# An antibody interface with the molybdopterin synthase sulfur carrier subunit

The target was the sulfur carrier subunit of molybdopterin synthase, a small protein that supplies sulfur for molybdenum cofactor synthesis. The site was a largely hydrophobic face of its β-sheet, together with the adjoining loops and the C-terminal tail. The binder was an antibody Fv.

Target sequence: MMKVLFFASYREQLNCNELMLSADEQPATLSELRKQLSEKGDDWREVMEDGRTLVAVNQAMTRRDAELKDGDEVAFFPPVTGG

Starting design: VH: EVKLLESGPGLVAPSESLSITCTISGFSLTENDISWIRQPPGKGLEWLGVIWSGGSTSFNSLFKSRLSITRDNSKSQVFLEMDSLQTDDTAMYYCAKLDKDTGPLYWGQGTSVTVSS VL: EIVMTQSPKFMSTSIGDRVNITCKATQNVDHVLTWYQQKPGQSPQALIFLIPVRDTGVPARFTGSGSGTDFTLTINNVKSEDLADYFCLQNKKLPWTFGSGTKLEIK

In silico complex, binder last:
Amino acid sequence: MMKVLFFASYREQLNCNELMLSADEQPATLSELRKQLSEKGDDWREVMEDGRTLVAVNQAMTRRDAELKDGDEVAFFPPVTGG
Amino acid sequence: EVKLLESGPGLVAPSESLSITCTISGFSLTENDISWIRQPPGKGLEWLGVIWSGGSTSFNSLFKSRLSITRDNSKSQVFLEMDSLQTDDTAMYYCAKLDKDTGPLYWGQGTSVTVSS
Amino acid sequence: EIVMTQSPKFMSTSIGDRVNITCKATQNVDHVLTWYQQKPGQSPQALIFLIPVRDTGVPARFTGSGSGTDFTLTINNVKSEDLADYFCLQNKKLPWTFGSGTKLEIK
């Protein structure tokens, strides 16, 4: 299982605190994950396509595309300054 | 490499003014925010103020009447000035770079200021 | 002004122990909270931000948890190099405010 977490205002905007992805649902990269999530609706697209959205993989800030594995934890946060 | 270095007078007499220079390297002042913080000996940290990337400032109201924060972008320097120092203004003074997106401050090494007769 | 109430003020612990340090905010600060470590004679170093995120080079035995007003720094398997002061910062709203700090001592 891969765990996807949403923090702060994203929880309310997406009406979702967390997703669990089984092995057959798991994308191979962070970019593919963002694309997959953006297809869930307009609010999801807004979050996933915003270049300021912060991402951490396994509690480490991740600024570039990254490979994802089963058991990984991916967290999404809004920027602290809002912009 | 991101660096901040504070340089100040070390010793200041009561009622005099303090001037501290923060020299930065590895980033641009016009794209980043710089905050000033102090730490009295053996005590907690006090936020003094910030100069935003656009050049405007915000101050802690406890110090606002005595503080000035300015910068010289061409010299990569930020300046803290404080008037009417008293002995309880003795502290380590820091400048720090704000990571706007994630929130952490990245601190210089600090400069010690003692206010004494 | 948002007051950050930090506890404990002092903690004496043994190598290998687990330590919890808390900060409570008087108002919601969302995810805008950073934990700092300040070793004797050094400037503060960022440890944990955005709730669970470790800064570069921070050991995995440091973990963060919490919500918009209640935040915990956990140090698992304490080591001698963890001797330091620890404090939180909220910078969601001006004026920015720090927790009062926790001095961690190793027996």

Residues are numbered sequentially along each chain, not by an antibody scheme. All structures and outcomes here came from computation, and none from an assay.

In the starting model, light-chain CDR-L2 lay across target Phe7, Met61 and Phe77, while light-chain His31 met target Ala8 and the tail. Heavy-chain CDR-H3 reached target Leu54, Met61, Arg63, Val80 and Thr81. Each mutant was made from, and compared with, the best design at that point, called the parent.

## CDR-H3 and the light-chain loops

The first mutant changed heavy-chain threonine 102 to aspartate, and predicted affinity fell sharply. Thr102 had rested against target Leu54 and Met61, whereas the mutant could not be placed reliably on the target. A carboxylate is costly to strip of water, which probably made it a poor neighbour for these nonpolar side chains.

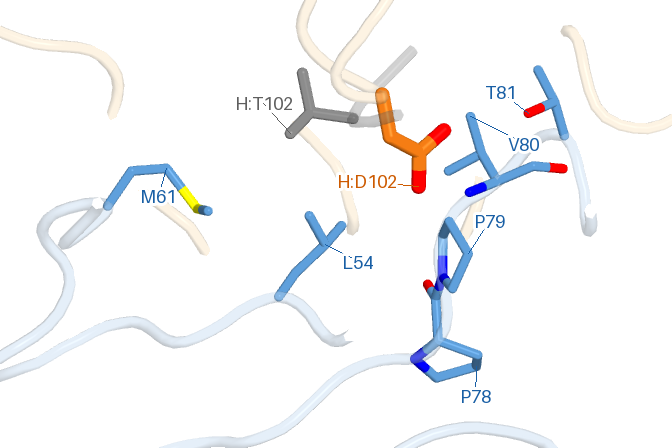
Heavy-chain threonine 102 to aspartate, laid onto the parent's pose near target Leu54, Met61 and Val80, with the old side chain gray, the new one orange and target residues blue. Throughout, dashed lines are the polar contacts of just the one model drawn; the text follows the consensus of the predictions, so the two can differ.

Changing light-chain aspartate 30 to glutamate and valine 53 to histidine was predicted to impair binding severely. Asp30 had only grazed target Ala8, but Val53 had sat against target Ala60, Met61 and Phe77. No dependable complex emerged. The larger, more polar histidine may have fitted that hydrophobic patch badly, although the edits were not separated.

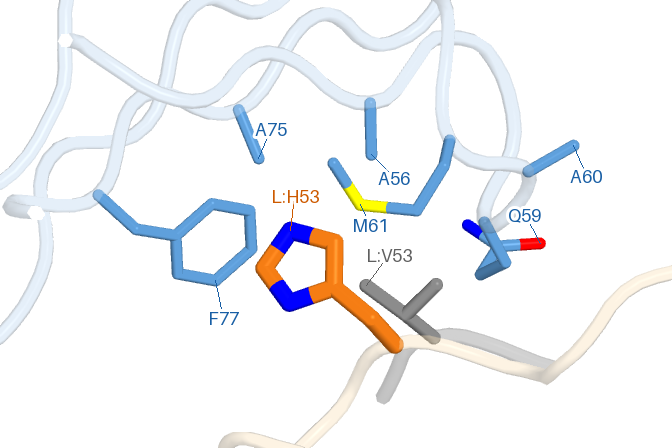
Light-chain valine 53 to histidine, laid onto the parent's pose near target Ala60, Met61 and Phe77.

Heavy-chain aspartate 101 to glutamate, paired with light-chain histidine 31 to phenylalanine, sent computed binding far down. Asp101 had made a backbone-to-backbone hydrogen bond with target Val80. His31 had contacted target Ala8, Phe77, Pro78 and Val80 and hydrogen-bonded to the Pro78 backbone. A phenyl ring cannot supply that bond, but the mutant's pose was too uncertain to assign a cause.

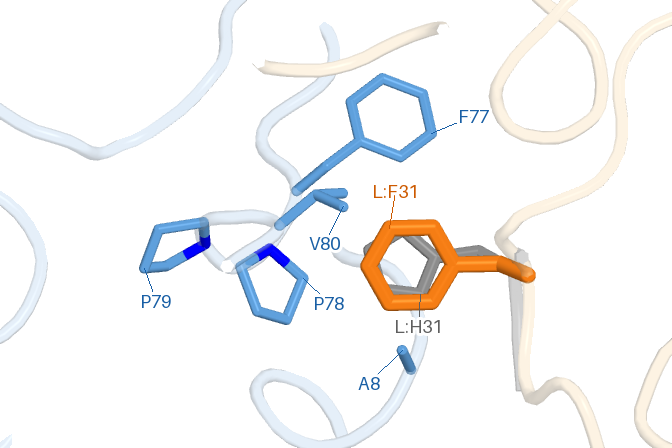
Light-chain histidine 31 to phenylalanine, with target Ala8, Phe77, Pro78 and Val80.

## CDR-L2 and its neighbours

With light-chain phenylalanine 49 to methionine and proline 52 to serine, predicted affinity was about unchanged, and the parent was retained. Met49 only brushed target Met61, and Ser52 loosened the proline's contact with target Phe7 and Phe77. Heavy-chain Asp99 lost its salt bridge to target Arg63, and contacts from heavy-chain Thr102 to target Met61 and light-chain Ile51 to target Phe7 disappeared. In possible compensation, light-chain Val53 reached target Ala56 and light-chain Arg54 hydrogen-bonded to the target Asn58 backbone.

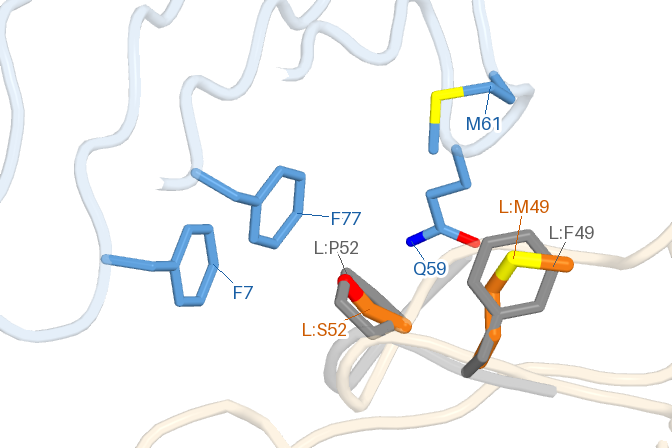
Light-chain proline 52 to serine and phenylalanine 49 to methionine, with target Phe7, Gln59, Met61 and Phe77.

Light-chain aspartate 30 to serine with leucine 50 to methionine was predicted to improve binding, and this mutant became the parent. Ser30 remained marginal to target Ala8. Met50 kept the leucine's contacts with target Leu54, Met61 and Phe77 and added Val80, plausibly because its longer, flexible chain could follow the hydrophobic surface. Neither edit was tested alone. The gain came even though heavy-chain Asp99 lost its salt bridge and heavy-chain Thr102 left target Leu54.

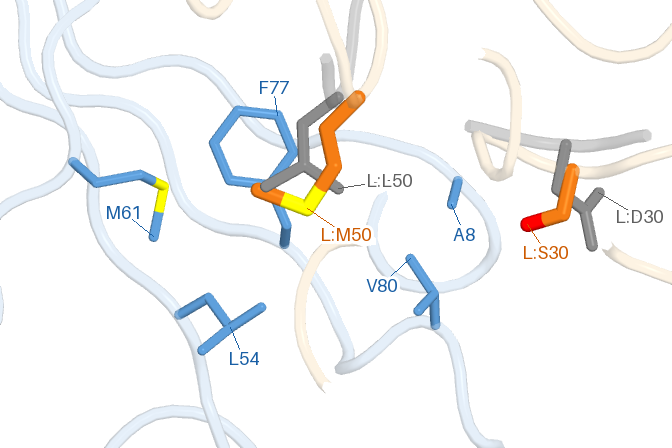
Light-chain leucine 50 to methionine and aspartate 30 to serine, with target Ala8, Leu54, Met61, Phe77 and Val80.

## Both chains along the sheet and tail

A mutant combining heavy-chain lysine 100 to leucine, heavy-chain threonine 102 to phenylalanine and light-chain proline 52 to methionine was predicted to bind much worse. Leu100 lost the lysine's faint contact with the tail, Phe102 met target Leu54 instead of Met61, and Met52 added target Gln59 to the proline's contacts. Heavy-chain Asp101 no longer hydrogen-bonded to target Val80, suggesting that CDR-H3 had been displaced from the tail.

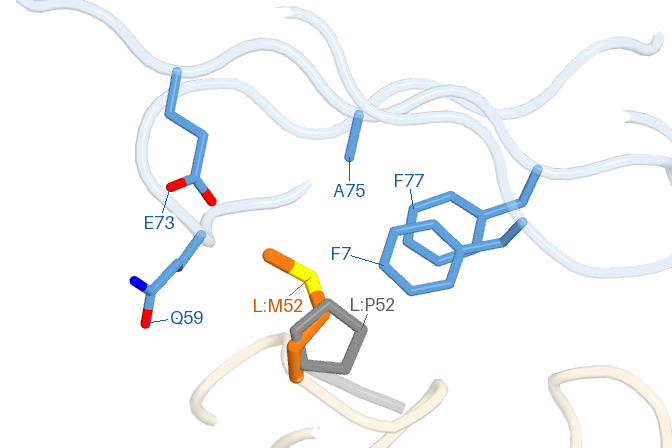
Light-chain proline 52 to methionine, with target Phe7, Gln59 and Phe77.

Heavy-chain aspartate 101 to threonine with light-chain isoleucine 51 to alanine lowered predicted affinity steeply. Thr101 kept the backbone bond to target Val80 and gained contact with target Leu54, and light-chain Arg54 bonded to the target Asn58 backbone. However, Ala51 lost the isoleucine's contact with target Phe7, and light-chain His31 parted from target Val80. Thinner hydrophobic packing may have outweighed the gains.

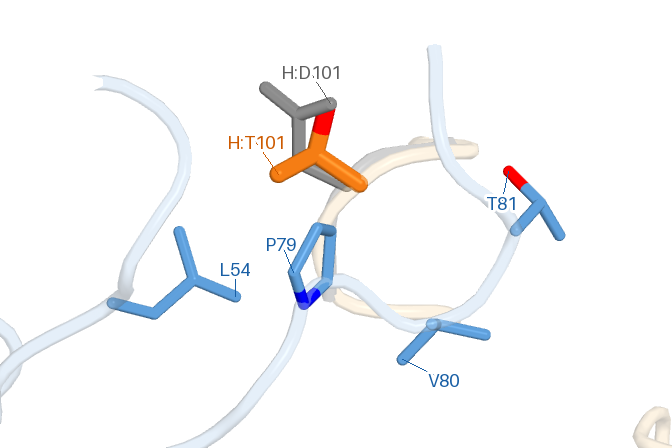
Heavy-chain aspartate 101 to threonine, with target Leu54, Val80 and Thr81.

Three light-chain edits, serine 30 to arginine, phenylalanine 49 to leucine and isoleucine 51 to tryptophan, were together predicted to impair binding greatly. The original residues had bordered target Ala8, Met61 and Phe7, respectively. Tryptophan might have crowded Phe7, but no trustworthy pose was available to show it.

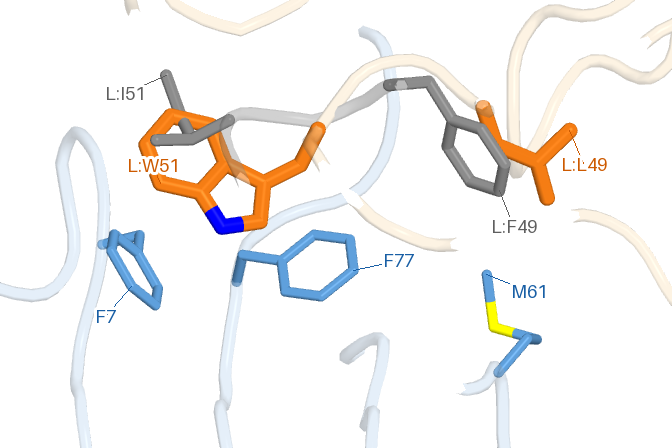
Light-chain isoleucine 51 to tryptophan and phenylalanine 49 to leucine, with target Phe7, Met61 and Phe77.

When heavy-chain threonine 102 to alanine was combined with light-chain proline 52 to lysine and arginine 54 to leucine, computed binding again dropped heavily. In the parent, Thr102 touched target Met61, Pro52 lay on target Phe7 and Phe77, and Arg54 packed against and hydrogen-bonded to target Gln59. The mutant's placement was unresolved. A charge beside the aromatic rings and removal of the polar arginine side chain were both plausible costs.

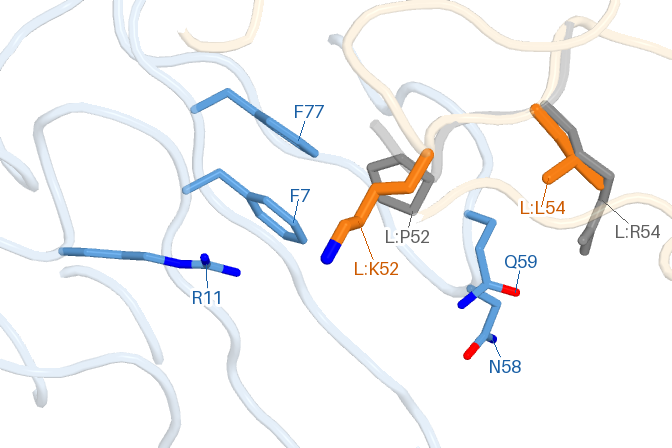
Light-chain proline 52 to lysine and arginine 54 to leucine, laid onto the parent's pose near target Phe7, Gln59 and Phe77.

Light-chain valine 32 to arginine, phenylalanine 49 to asparagine and proline 52 to alanine produced a large fall in predicted affinity. The replaced residues had covered target Val80, Met61 and the Phe7–Phe77 pair, respectively. Charged, polar or smaller substitutes probably suited these nonpolar partners less well, though the complex could not be modelled with confidence.

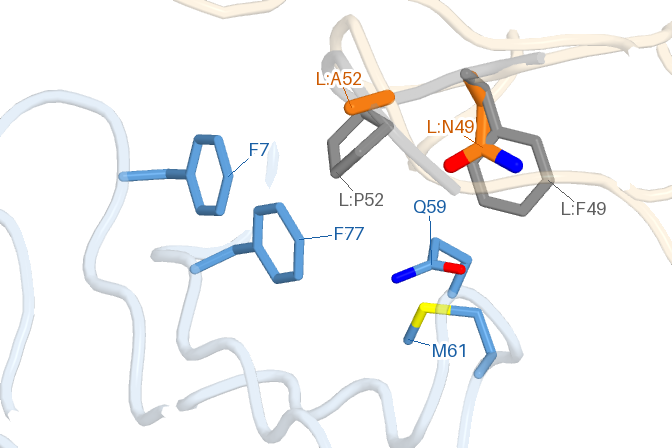
Light-chain proline 52 to alanine and phenylalanine 49 to asparagine, laid onto the parent's pose near target Phe7, Met61 and Phe77.

The mutant with heavy-chain threonine 102 to tyrosine, heavy-chain glycine 103 to aspartate and light-chain histidine 31 to isoleucine was predicted to bind far worse. Thr102 had touched target Met61, and Gly103 had skimmed target Val80. The edits added bulk and charge there and removed the histidine that bonded to target Pro78. Without a credible pose, these effects could not be distinguished.

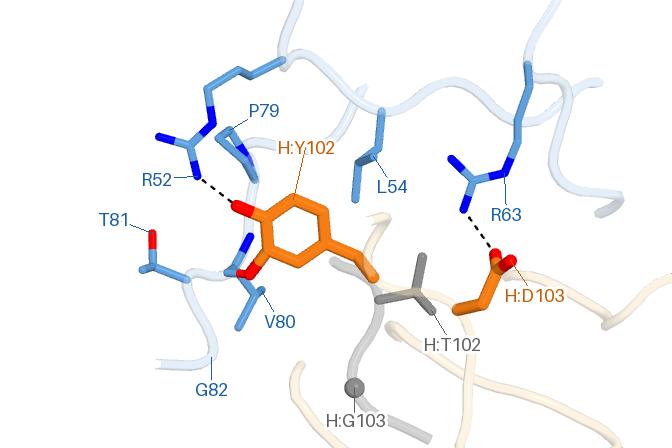
Heavy-chain threonine 102 to tyrosine and glycine 103 to aspartate, with target Leu54, Arg63, Val80 and Thr81.

## The aromatic patch and its surroundings

Light-chain histidine 31 to phenylalanine, methionine 50 back to leucine and proline 52 to phenylalanine brought computed binding down. Phe31 preserved the histidine's packing but not its hydrogen bond, and Leu50 retained only target Phe77. Phe52 extended to target Gln59 and Ala75, while light-chain Ile51 left target Phe7. Heavy-chain Thr102 shifted from target Met61 to Leu54, and heavy-chain Lys100 gained a backbone bond with target Thr81. The losses at positions 31 and 50 may have masked any benefit from Phe52.

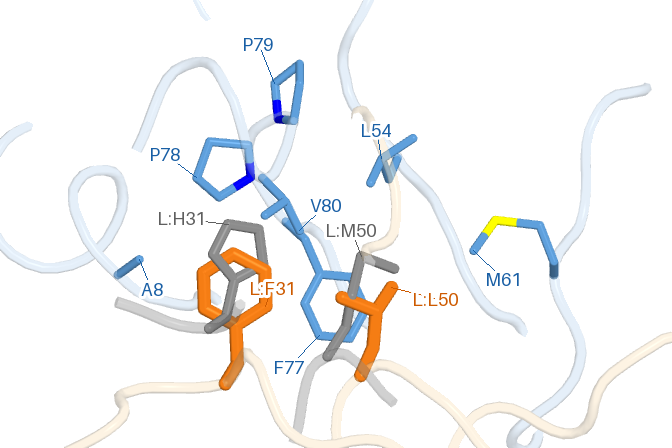
Light-chain histidine 31 to phenylalanine and methionine 50 to leucine, with target Ala8, Leu54, Met61, Phe77, Pro78 and Val80.

With light-chain proline 52 to tryptophan as the sole edit, predicted affinity rose, and the mutant was carried forward. Proline had reached only target Phe7 and Phe77. The indole kept both and spread over target Leu5, Ala56, Asn58, Gln59, Glu73 and Ala75. It apparently filled a broad stretch of sheet left open by the small alanine side chains, more than offsetting the lost contact between heavy-chain Thr102 and target Met61.

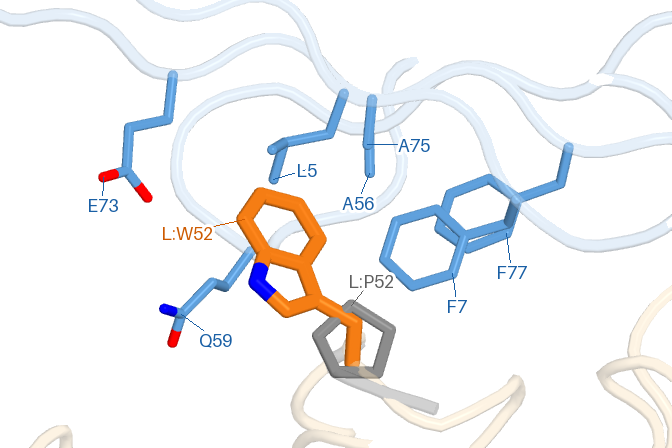
Light-chain proline 52 to tryptophan, with target Leu5, Phe7, Ala56, Gln59, Glu73, Ala75 and Phe77.

## The tail and the rim of the site

On its own, heavy-chain lysine 100 to tyrosine was predicted to impair binding. Lys100 had made only glancing contact with target Val80 and Thr81, whereas Tyr100 lay against Thr81. The contacts did not explain the decline.

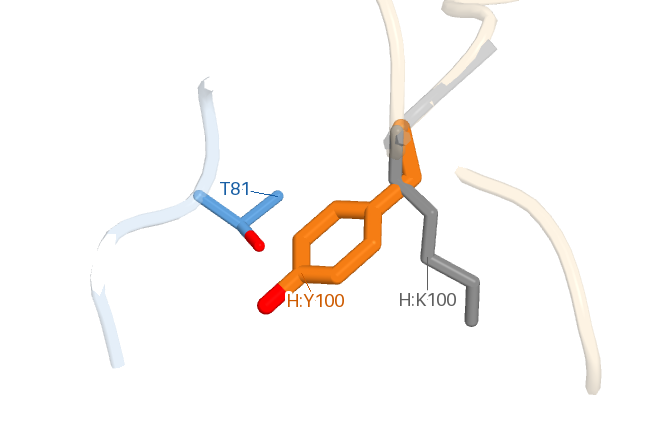
Heavy-chain lysine 100 to tyrosine, with target Thr81.

Heavy-chain aspartate 101 to glutamate, together with light-chain serine 30 back to aspartate and phenylalanine 49 to tyrosine, was predicted to bind better, and all three edits were kept. Glu101 preserved the backbone bond to target Val80, and its longer side chain contacted target Leu54 and formed a salt bridge with target Arg63. Asp30 sat more firmly on target Ala8, and Tyr49 maintained contact with target Met61. The salt bridge was a plausible contributor, but was not isolated. Glu101 had fared badly earlier alongside Phe31, so that loss may have reflected the missing histidine or the different parent.

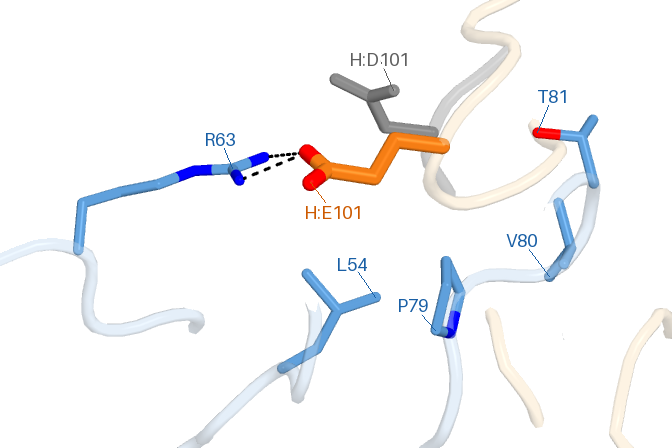
Heavy-chain aspartate 101 to glutamate, with target Leu54, Arg63 and Val80.

## The assembled interface

This last mutant was the best design overall, with a confidently modelled interface and far higher predicted affinity than the start. It differed from the start by heavy-chain Glu101 and light-chain Tyr49, Met50 and Trp52.

Final design: VH: EVKLLESGPGLVAPSESLSITCTISGFSLTENDISWIRQPPGKGLEWLGVIWSGGSTSFNSLFKSRLSITRDNSKSQVFLEMDSLQTDDTAMYYCAKLDKETGPLYWGQGTSVTVSS VL: EIVMTQSPKFMSTSIGDRVNITCKATQNVDHVLTWYQQKPGQSPQALIYMIWVRDTGVPARFTGSGSGTDFTLTINNVKSEDLADYFCLQNKKLPWTFGSGTKLEIK

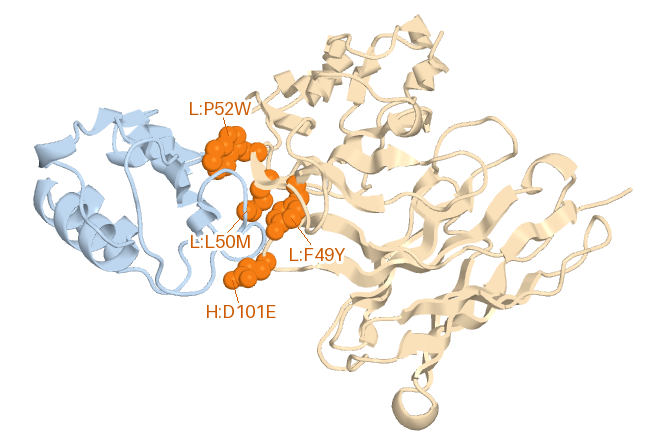
The whole final complex, with the target pale blue, the binder pale orange and side chains that differ from the start as orange spheres.

## What the target wants from a binder

The predictions favored broad hydrophobic coverage of the sheet by CDR-L2. The clearest evidence was for light-chain Trp52 over target Phe7, Phe77 and their neighbours; other large residues there appeared only in combinations that fared worse. Around it, the favored design had light-chain Met50 on target Leu54, Phe77 and Val80, branched aliphatic residues at light-chain positions 32, 51 and 53, and an aromatic ring at light-chain position 49 against target Met61.

At the rim, the predictions favored specific polar partners: light-chain His31 for the target Pro78 backbone, light-chain Arg54 for target Gln59, and heavy-chain Glu101 for target Arg63 and the Val80 backbone. They disfavored aspartate at heavy-chain position 102 and tyrosine at heavy-chain position 100. From combined edits, and so less certainly, they also argued against replacing light-chain His31 or Ile51, adding bulk at heavy-chain position 102, or placing charged side chains on the hydrophobic face.